# Nanobody side chains against sirohydrochlorin cobaltochelatase

The starting design is a nanobody that meets sirohydrochlorin cobaltochelatase from Pseudomonadota mainly through its CDR2 and CDR3 loops. All structures and binding outcomes here are computed, and none has been measured.

Target sequence: MQKRGLGIVLLAHGSRDIRWRAPVEAVARRVADRDASVEVRCAYLELSQPDLKTAVADLVAGGAQAVRIMPLFLGMGKHLREDLPRLLEEVRALHPQVPVELTPSVGEEPEVLELLARLALGS

Starting design: QVQLVETGGGLVQPGGSLRLSCAASGFTFNLGGMGWARQVPGKGLEWVSYISLLHRTYYQSSVKGRFTISRDNAKSTVYLQMNSLKPEDTAVYYCARGGEYYTYPGDVSGFAYWGQGTQVTVSS

The predicted pose of the binder on its target:
Amino acid sequence: MQKRGLGIVLLAHGSRDIRWRAPVEAVARRVADRDASVEVRCAYLELSQPDLKTAVADLVAGGAQAVRIMPLFLGMGKHLREDLPRLLEEVRALHPQVPVELTPSVGEEPEVLELLARLALGS
Amino acid sequence: QVQLVETGGGLVQPGGSLRLSCAASGFTFNLGGMGWARQVPGKGLEWVSYISLLHRTYYQSSVKGRFTISRDNAKSTVYLQMNSLKPEDTAVYYCARGGEYYTYPGDVSGFAYWGQGTQVTVSS
């Protein structure tokens, strides 16, 4: 319920097209509106700033006691499945006193799959 | 060595409640997720519930609303509160530790370490 000291990173692919960021930023704003005690950052794997390491460092410098990284990917190929755990290990090594969690990607969350199915049907 | 020890099983009437506990040792408890699976007689392992290191919870649809998973990091213990028990909940319940990167909610393949199990029997 209370998530004092929790930082959230919404992790997405980046793009040179600035409009790409808008949905990620809209999710971040909805998180902040629902719980003002949570700090949220958007981070990007490529082509946009900040990267994940920078976003986590900002949260920790701002006082976060724990960090949750939520990947906003519908699909994850073999490359990403190998690269995200390594990136998580690097982030944890930089902040050993702060628990850092990587959630399943949104494409692996049952509640997201159900929502997308409802939207596809027009419900 | 990694050890997961379940307690709290037993015989209970339909509609009753049990609270399972799982004491963990041999690893850094608060750096990973914990979960429960069950073995129904004559069937394979069935995923039941999972709690992440930062307390995000997932439940199999047949137990959602009746079972509650929780954890106490200070005691290195995970719990499963089972309410409104039914005869079909009869099983050996296993505590399990998620792998370092748990990415498949609802699937026992995401669990890396397992306890010995505790019997839960729901019968009048």
């Amino acid at each position: 319920m209370q998530k004092r000291g929790l930082g959230i990173v919404l992790l997405a692919h980046g793009s040179r097209d600035i409009r790409w960021r808008a949905p990620v930023e809209a999710v971040a704003r909805r998180v902040a509106d629902r719980d003002a005690s949570v700090e949220v950052r958007c981070a990007y794997l490529e082509l946009s700033q900040p990267d994940l390491k920078t976003a986590v460092a900002d949260l920790v410098a701002g006082g976060a006691q724990a960090v949750r990284i939520m990947p906003l990917f519908l699909g994850m190929g073999k490359h990403l499945r190998e690269d995200l755990p390594r990136l998580l290990e690097e982030v944890r090594a930089l902040h050993p006193q702060v628990p850092v969690e990587l959630t399943p990607s949104v494409g692996e969350e049952p509640e997201v799959l159900e929502l997308l199915a409802r939207l596809a049907l027009g419900s | 060595q990694v050890q997961l020890v379940e307690t709290g099983g037993g015989l209970v009437q339909p509609g009753g409640s049990l609270r399972l506990s799982c004491a963990a040792s041999g690893f850094t408890f608060n750096l990973g997720g914990m979960g429960w699976a069950r073995q129904v007689p004559g069937k394979g392992l069935e995923w039941v519930s999972y709690i992440s290191l930062l307390h995000r919870t997932y439940y199999q649809s047949s137990v959602k609303g009746r079972f509650t998973i929780s954890r106490d990091n200070a005691k290195s213990t995970v719990y499963l509160q089972m309410n409104s028990l039914k005869p079909e909940d009869t099983a050996v319940y296993y505590c399990a530790r998620g792998g370092e990167y748990y990415t498949y909610p609802g699937d026992v393949s995401g669990f890396a370490y397992w306890g010995q199990g505790t019997q839960v029997t729901v019968s009048s």

Numbering runs sequentially along each chain, with no antibody scheme, and residues belong to the binder unless marked as the target's. In CDR2, S52, L53 and L54 lie against the target's strands around A66, R68 and E101, while R56 and Y58 reach target E109 in a loop. In CDR3, Y101 rests on target P85 in a helix, Y104 hydrogen-bonds to target R81, and P105 meets target P104. Framework K64 forms a salt bridge with target E111.

Each replacement is made in the working design, the best so far, beginning with this one.

## The helix and strand contacts

What does Y101->F in CDR3 do?

Prediction: Computed affinity is essentially unchanged, and the working design keeps tyrosine. Phenylalanine preserves the contact with target P85 and also touches target E89. The tyrosine hydroxyl therefore seems to contribute little against this helix.

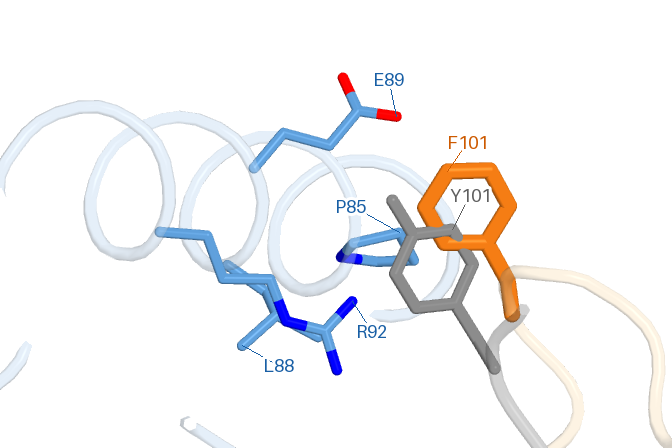
Y101->F is shown with the old side chain in gray, the new one in orange, and target P85, L88, E89 and R92 in blue. In every panel, a dashed line is a polar contact in that particular model; the discussion ignores those that don't recur across predictions.

How does a design with S52->A in CDR2 fare?

Prediction: Modelled affinity decreases, so serine stays. Its hydroxyl hydrogen-bonds to target E101 on a strand, which the alanine side chain cannot do. Losing that bond is a plausible cause, although the alanine design cannot be placed reliably on the target.

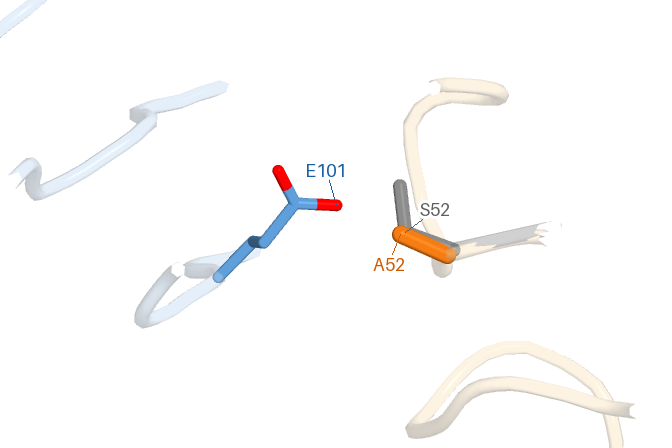
S52->A is shown beside target E101.

## Around the target's P104 to P110 stretch

What follows from G106->Y in CDR3?

Prediction: The replacement is predicted to improve binding greatly, and it enters the working design. Glycine makes no lasting contact, whereas tyrosine hydrogen-bonds to target E109 and lies against target E109 and P110. A ring tipped with a hydroxyl plausibly suits a proline next to a carboxylate.

Changes elsewhere may contribute. The backbones of L31 and E100 gain hydrogen bonds to target R92, Y102 meets target P104, and E100 no longer sits near the like charge of target E89. Meanwhile, Y58 gives up its hydrogen bond and close packing with target E109.

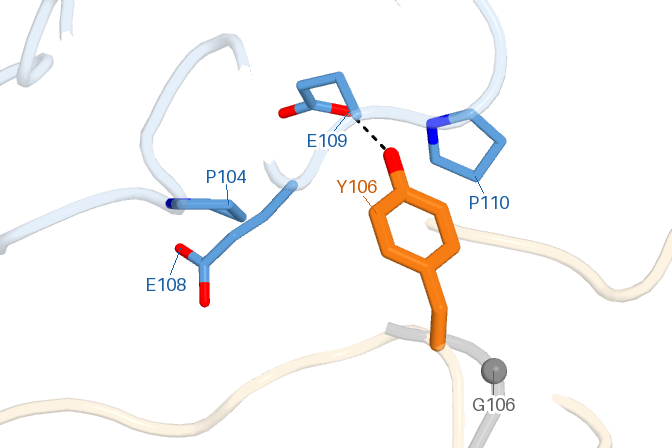
G106->Y appears with target P104, E108, E109 and P110.

Does Y58->N in CDR2 change the outcome?

Prediction: Expected affinity decreases, and Y58 is retained. The tyrosine now only grazes target P104 and E109, but the shorter asparagine keeps no contact, and L53 loses its packing against target E101. The ring may help position CDR2 even when its own contact is light.

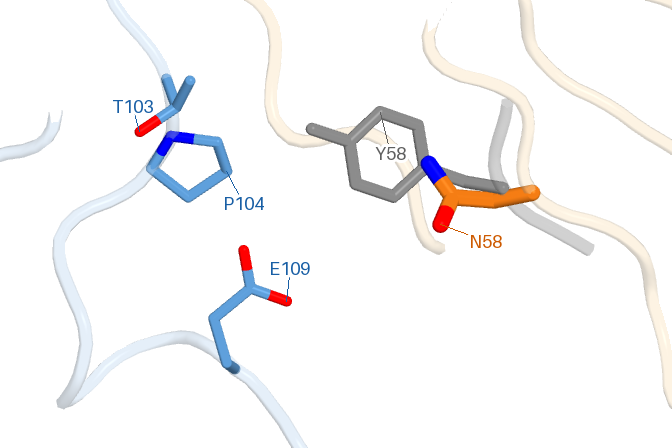
Y58->N is drawn with target T103, P104 and E109.

What is the effect of Y104->S in CDR3?

Prediction: Serine is predicted to impair binding and is not kept. In the working design Y104 leans on target E108, which serine seems too short to reach. The L31 bond to target R92 and the Y101 contact with target L88 also disappear, although K64 regains its salt bridge with target E111.

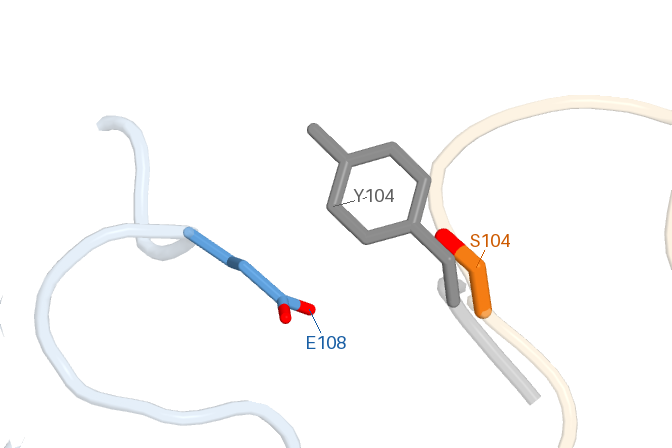
Y104->S is shown near target E108.

## Along the target's P85 to R92 helix

How does Y101->V compare with the working design?

Prediction: Computed affinity increases, and valine is carried forward alongside Y106. Both tyrosine and valine touch target P85, L88 and E89, so these contacts do not explain the gain. Since phenylalanine makes little difference in the starting design, a compact, branched side chain may fit this helix better than either ring. K64 also pairs with target E111, but it does so in the Y104->S design too, so that bridge is no guarantee of a gain.

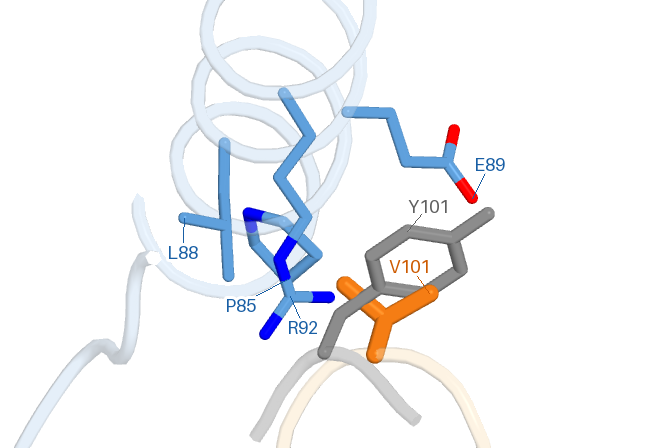
Y101->V appears with target P85, L88, E89 and R92.

## CDR2 against the strands and adjoining loop

What happens with Y58->L?

Prediction: The replacement is predicted to impair binding, so tyrosine remains. Y58 rests on target P104 in the working design, while leucine finds no stable partner. With both polar asparagine and hydrophobic leucine falling short, the reach or flat face of tyrosine is probably what matters.

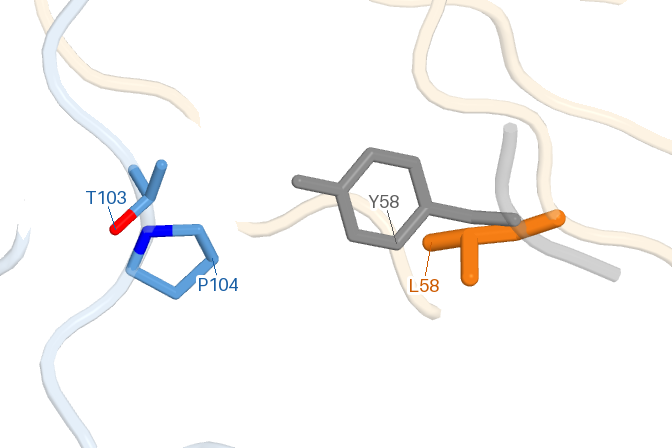
Y58->L is drawn beside target T103 and P104.

Where does R56->N leave the design?

Prediction: Modelled affinity decreases, and arginine stays. Its salt bridge with target E109 gives way to a hydrogen bond from asparagine to target R68, and K64 loses its bridge to target E111. A short, neutral amide appears to be a poor substitute for a long, positive side chain near these acidic residues.

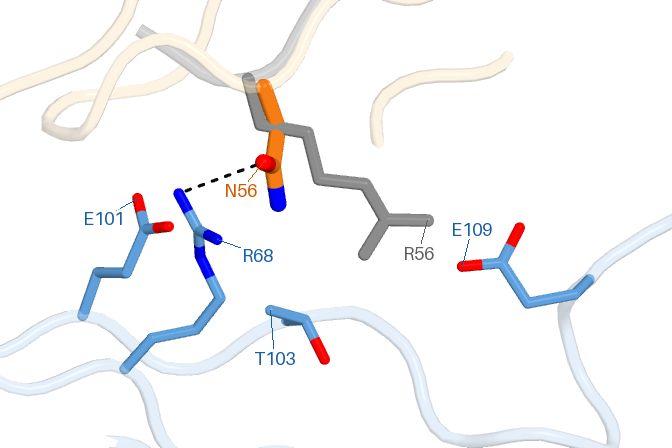
R56->N is shown with target R68, E101, T103 and E109.

How does the interface respond to L54->F?

Prediction: Expected affinity decreases sharply, and the replacement is dropped. Leucine nestles against target A66, R68, P99 and E101, with backbone hydrogen bonds to target R68 and E101. The phenylalanine design has no dependable modelled position, so its contacts are unknown. Its larger, rigid ring may not fit where the backbones approach so closely.

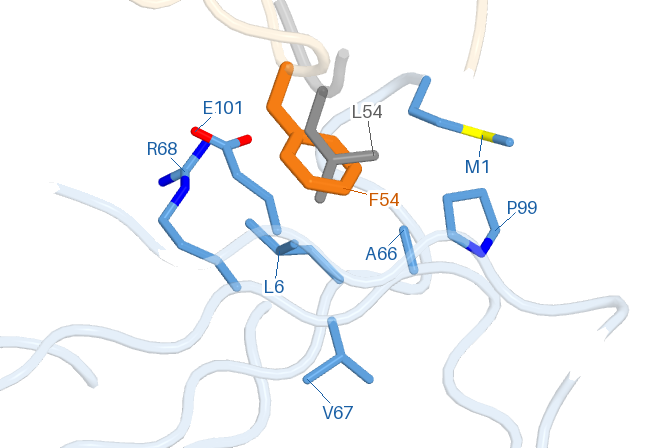
L54->F appears among target residues including A66, R68, P99 and E101.

What about L54->N, which is closer to leucine in size?

Prediction: Asparagine is predicted to impair binding severely, so leucine is kept. Again the placement is too uncertain to say which of leucine's contacts survive. An amide is costly to bury without partners, which suggests that this strand surface needs nonpolar character as well as a suitable size.

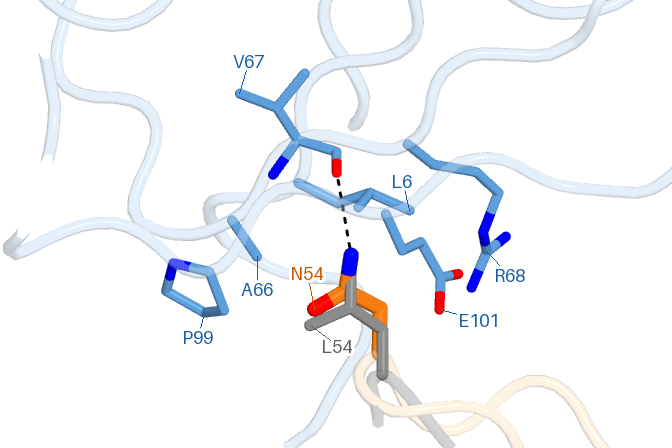
L54->N is drawn with target L6, A66, V67, R68, P99 and E101.

## CDR3 beside target E109 and P110

What comes of exchanging rings with Y106->H?

Prediction: Computed affinity decreases by a wide margin, and Y106 stays. Histidine keeps neither the hydrogen bond to target E109 nor the packing against target E109 and P110. Y58 picks up a bond to that glutamate, while L54 loses touch with target P99. The smaller ring probably cannot span the distance that tyrosine covers.

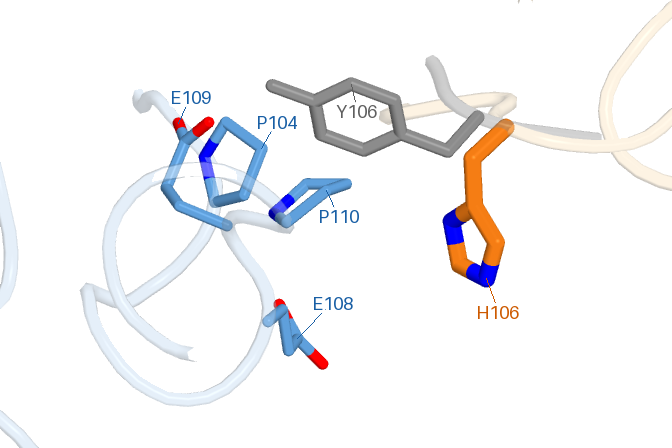
Y106->H is shown with target P104, E108, E109 and P110.

## The strand surface at target A66 and R68

How does L54->M, another nonpolar side chain, perform?

Prediction: Modelled affinity decreases steeply, and the working design keeps leucine. Methionine still touches target A66, R68 and E101, and meets target V67 in place of P99. However, the backbone hydrogen bonds are gone, as is the K64 bridge to target E111. Taken with phenylalanine and asparagine, this suggests that leucine's branched, nonpolar shape lets the backbone settle against the strands.

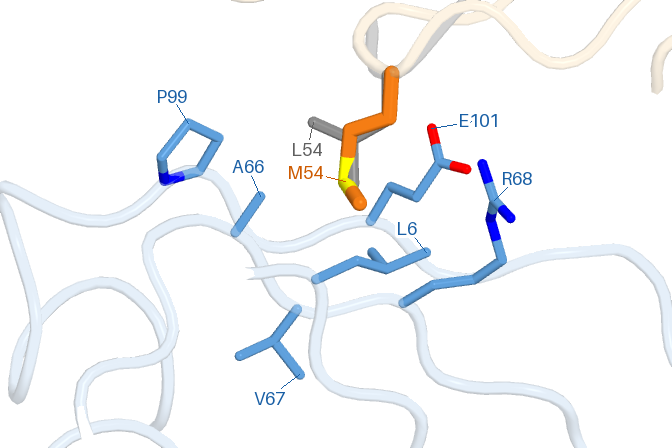
L54->M appears with target L6, A66, V67, R68, P99 and E101.

## CDR3 along target P104 to P110

What does Y104->G do to the design?

Prediction: Glycine is predicted to impair binding greatly and is set aside. As with serine, the contact with target E108 vanishes. L53 also parts from target E101, L54 from target P99, and the E100 backbone from target R92. New contacts of Y102 with target P85 and Y106 with target P104 apparently do not compensate. Beyond removing the ring, glycine may loosen the loop.

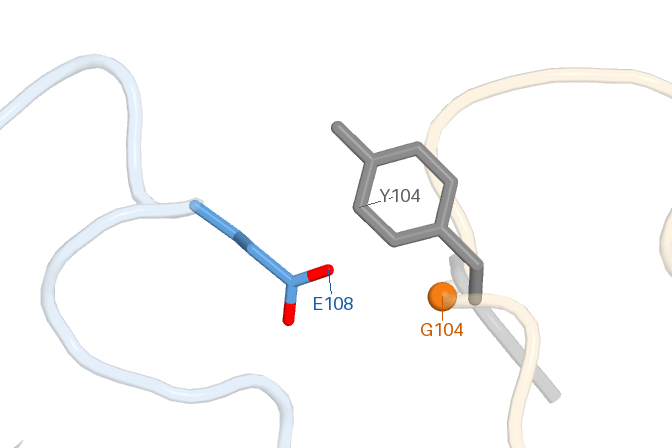
Y104->G is drawn near target E108.

Next door, what is the result of P105->H?

Prediction: Expected affinity decreases sharply, so proline remains. Both residues touch target P104, and the only contact lost is between L54 and target P99, which hardly explains so large a drop. Proline restricts its own backbone and may hold CDR3 in a shape that presents the tyrosines on either side.

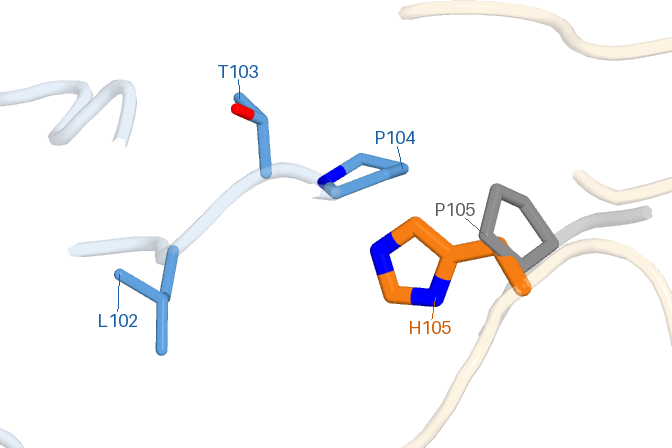
P105->H is shown with target L102, T103 and P104.

With V101 in place, how does Y106->G fare?

Prediction: Returning to glycine is predicted to impair binding severely, and tyrosine is retained. Position 106 loses its hold on target E109 and P110, although Y58 again bonds to and rests against target E109. L54 also loses target P99, V101 loses target L88, and the E100 backbone loses target R92. Y106 thus seems to support the wider interface as well as its own patch.

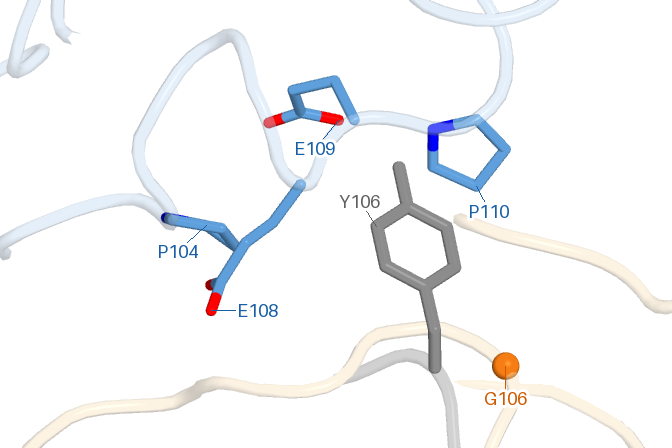
Y106->G appears with target P104, E108, E109 and P110.

## The CDR1 loop

What happens when G32->Y adds a ring to CDR1?

Prediction: Computed affinity increases, and this becomes the working design. Neither residue makes a persistent contact with the target, so the effect is probably indirect. H55 in CDR2 now hydrogen-bonds to and lies against target Q2, while L54 loses target P99. The ring may adjust how the loops sit together, though the contacts do not establish this.

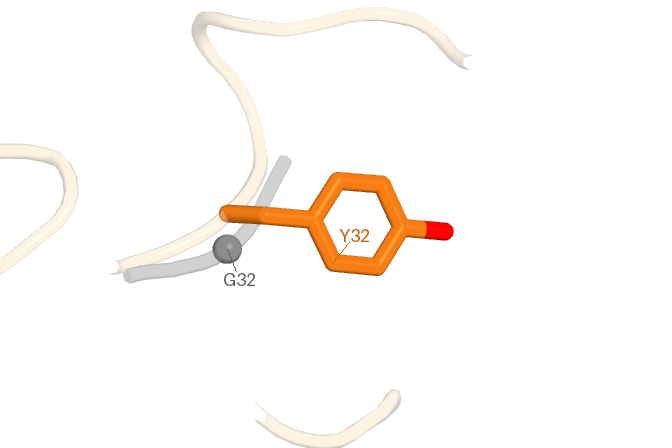
G32->Y is shown with no target residue near enough to draw.

## What this target wants from a binder

The best design overall combines G32->Y, Y101->V and G106->Y. Its interface is modelled with confidence, and its predicted affinity is far above that of the starting design.

Final design: QVQLVETGGGLVQPGGSLRLSCAASGFTFNLYGMGWARQVPGKGLEWVSYISLLHRTYYQSSVKGRFTISRDNAKSTVYLQMNSLKPEDTAVYYCARGGEVYTYPYDVSGFAYWGQGTQVTVSS

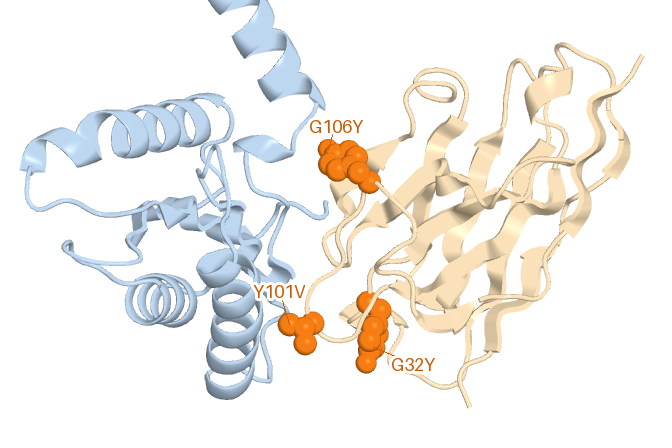
The whole final complex shows the target in pale blue and the binder in pale orange, with side chains that differ from the start as orange spheres.

Against the target's strands, the predictions favor leucine at binder position 54, with backbone hydrogen bonds to target R68 and E101, and a serine hydroxyl at 52 for target E101. Around target E109, they favor a long, positive arginine at 56 and a tyrosine at 106 that both donates a hydrogen bond and covers target P110. Tyrosine at 58 and proline at 105 suit target P104, and tyrosine at 104 suits target E108.

On the helix bearing target P85, L88 and E89, compact valine is preferred to tyrosine at binder position 101. Tyrosine is favored over glycine at 32, apparently as indirect support.

The predictions weigh most heavily against an aromatic, polar or unbranched substitute for L54, histidine at 105 or 106, and glycine at 104 or 106. They also disfavor removing the hydroxyl at 52, the charge at 56, or the ring at 58 or 104.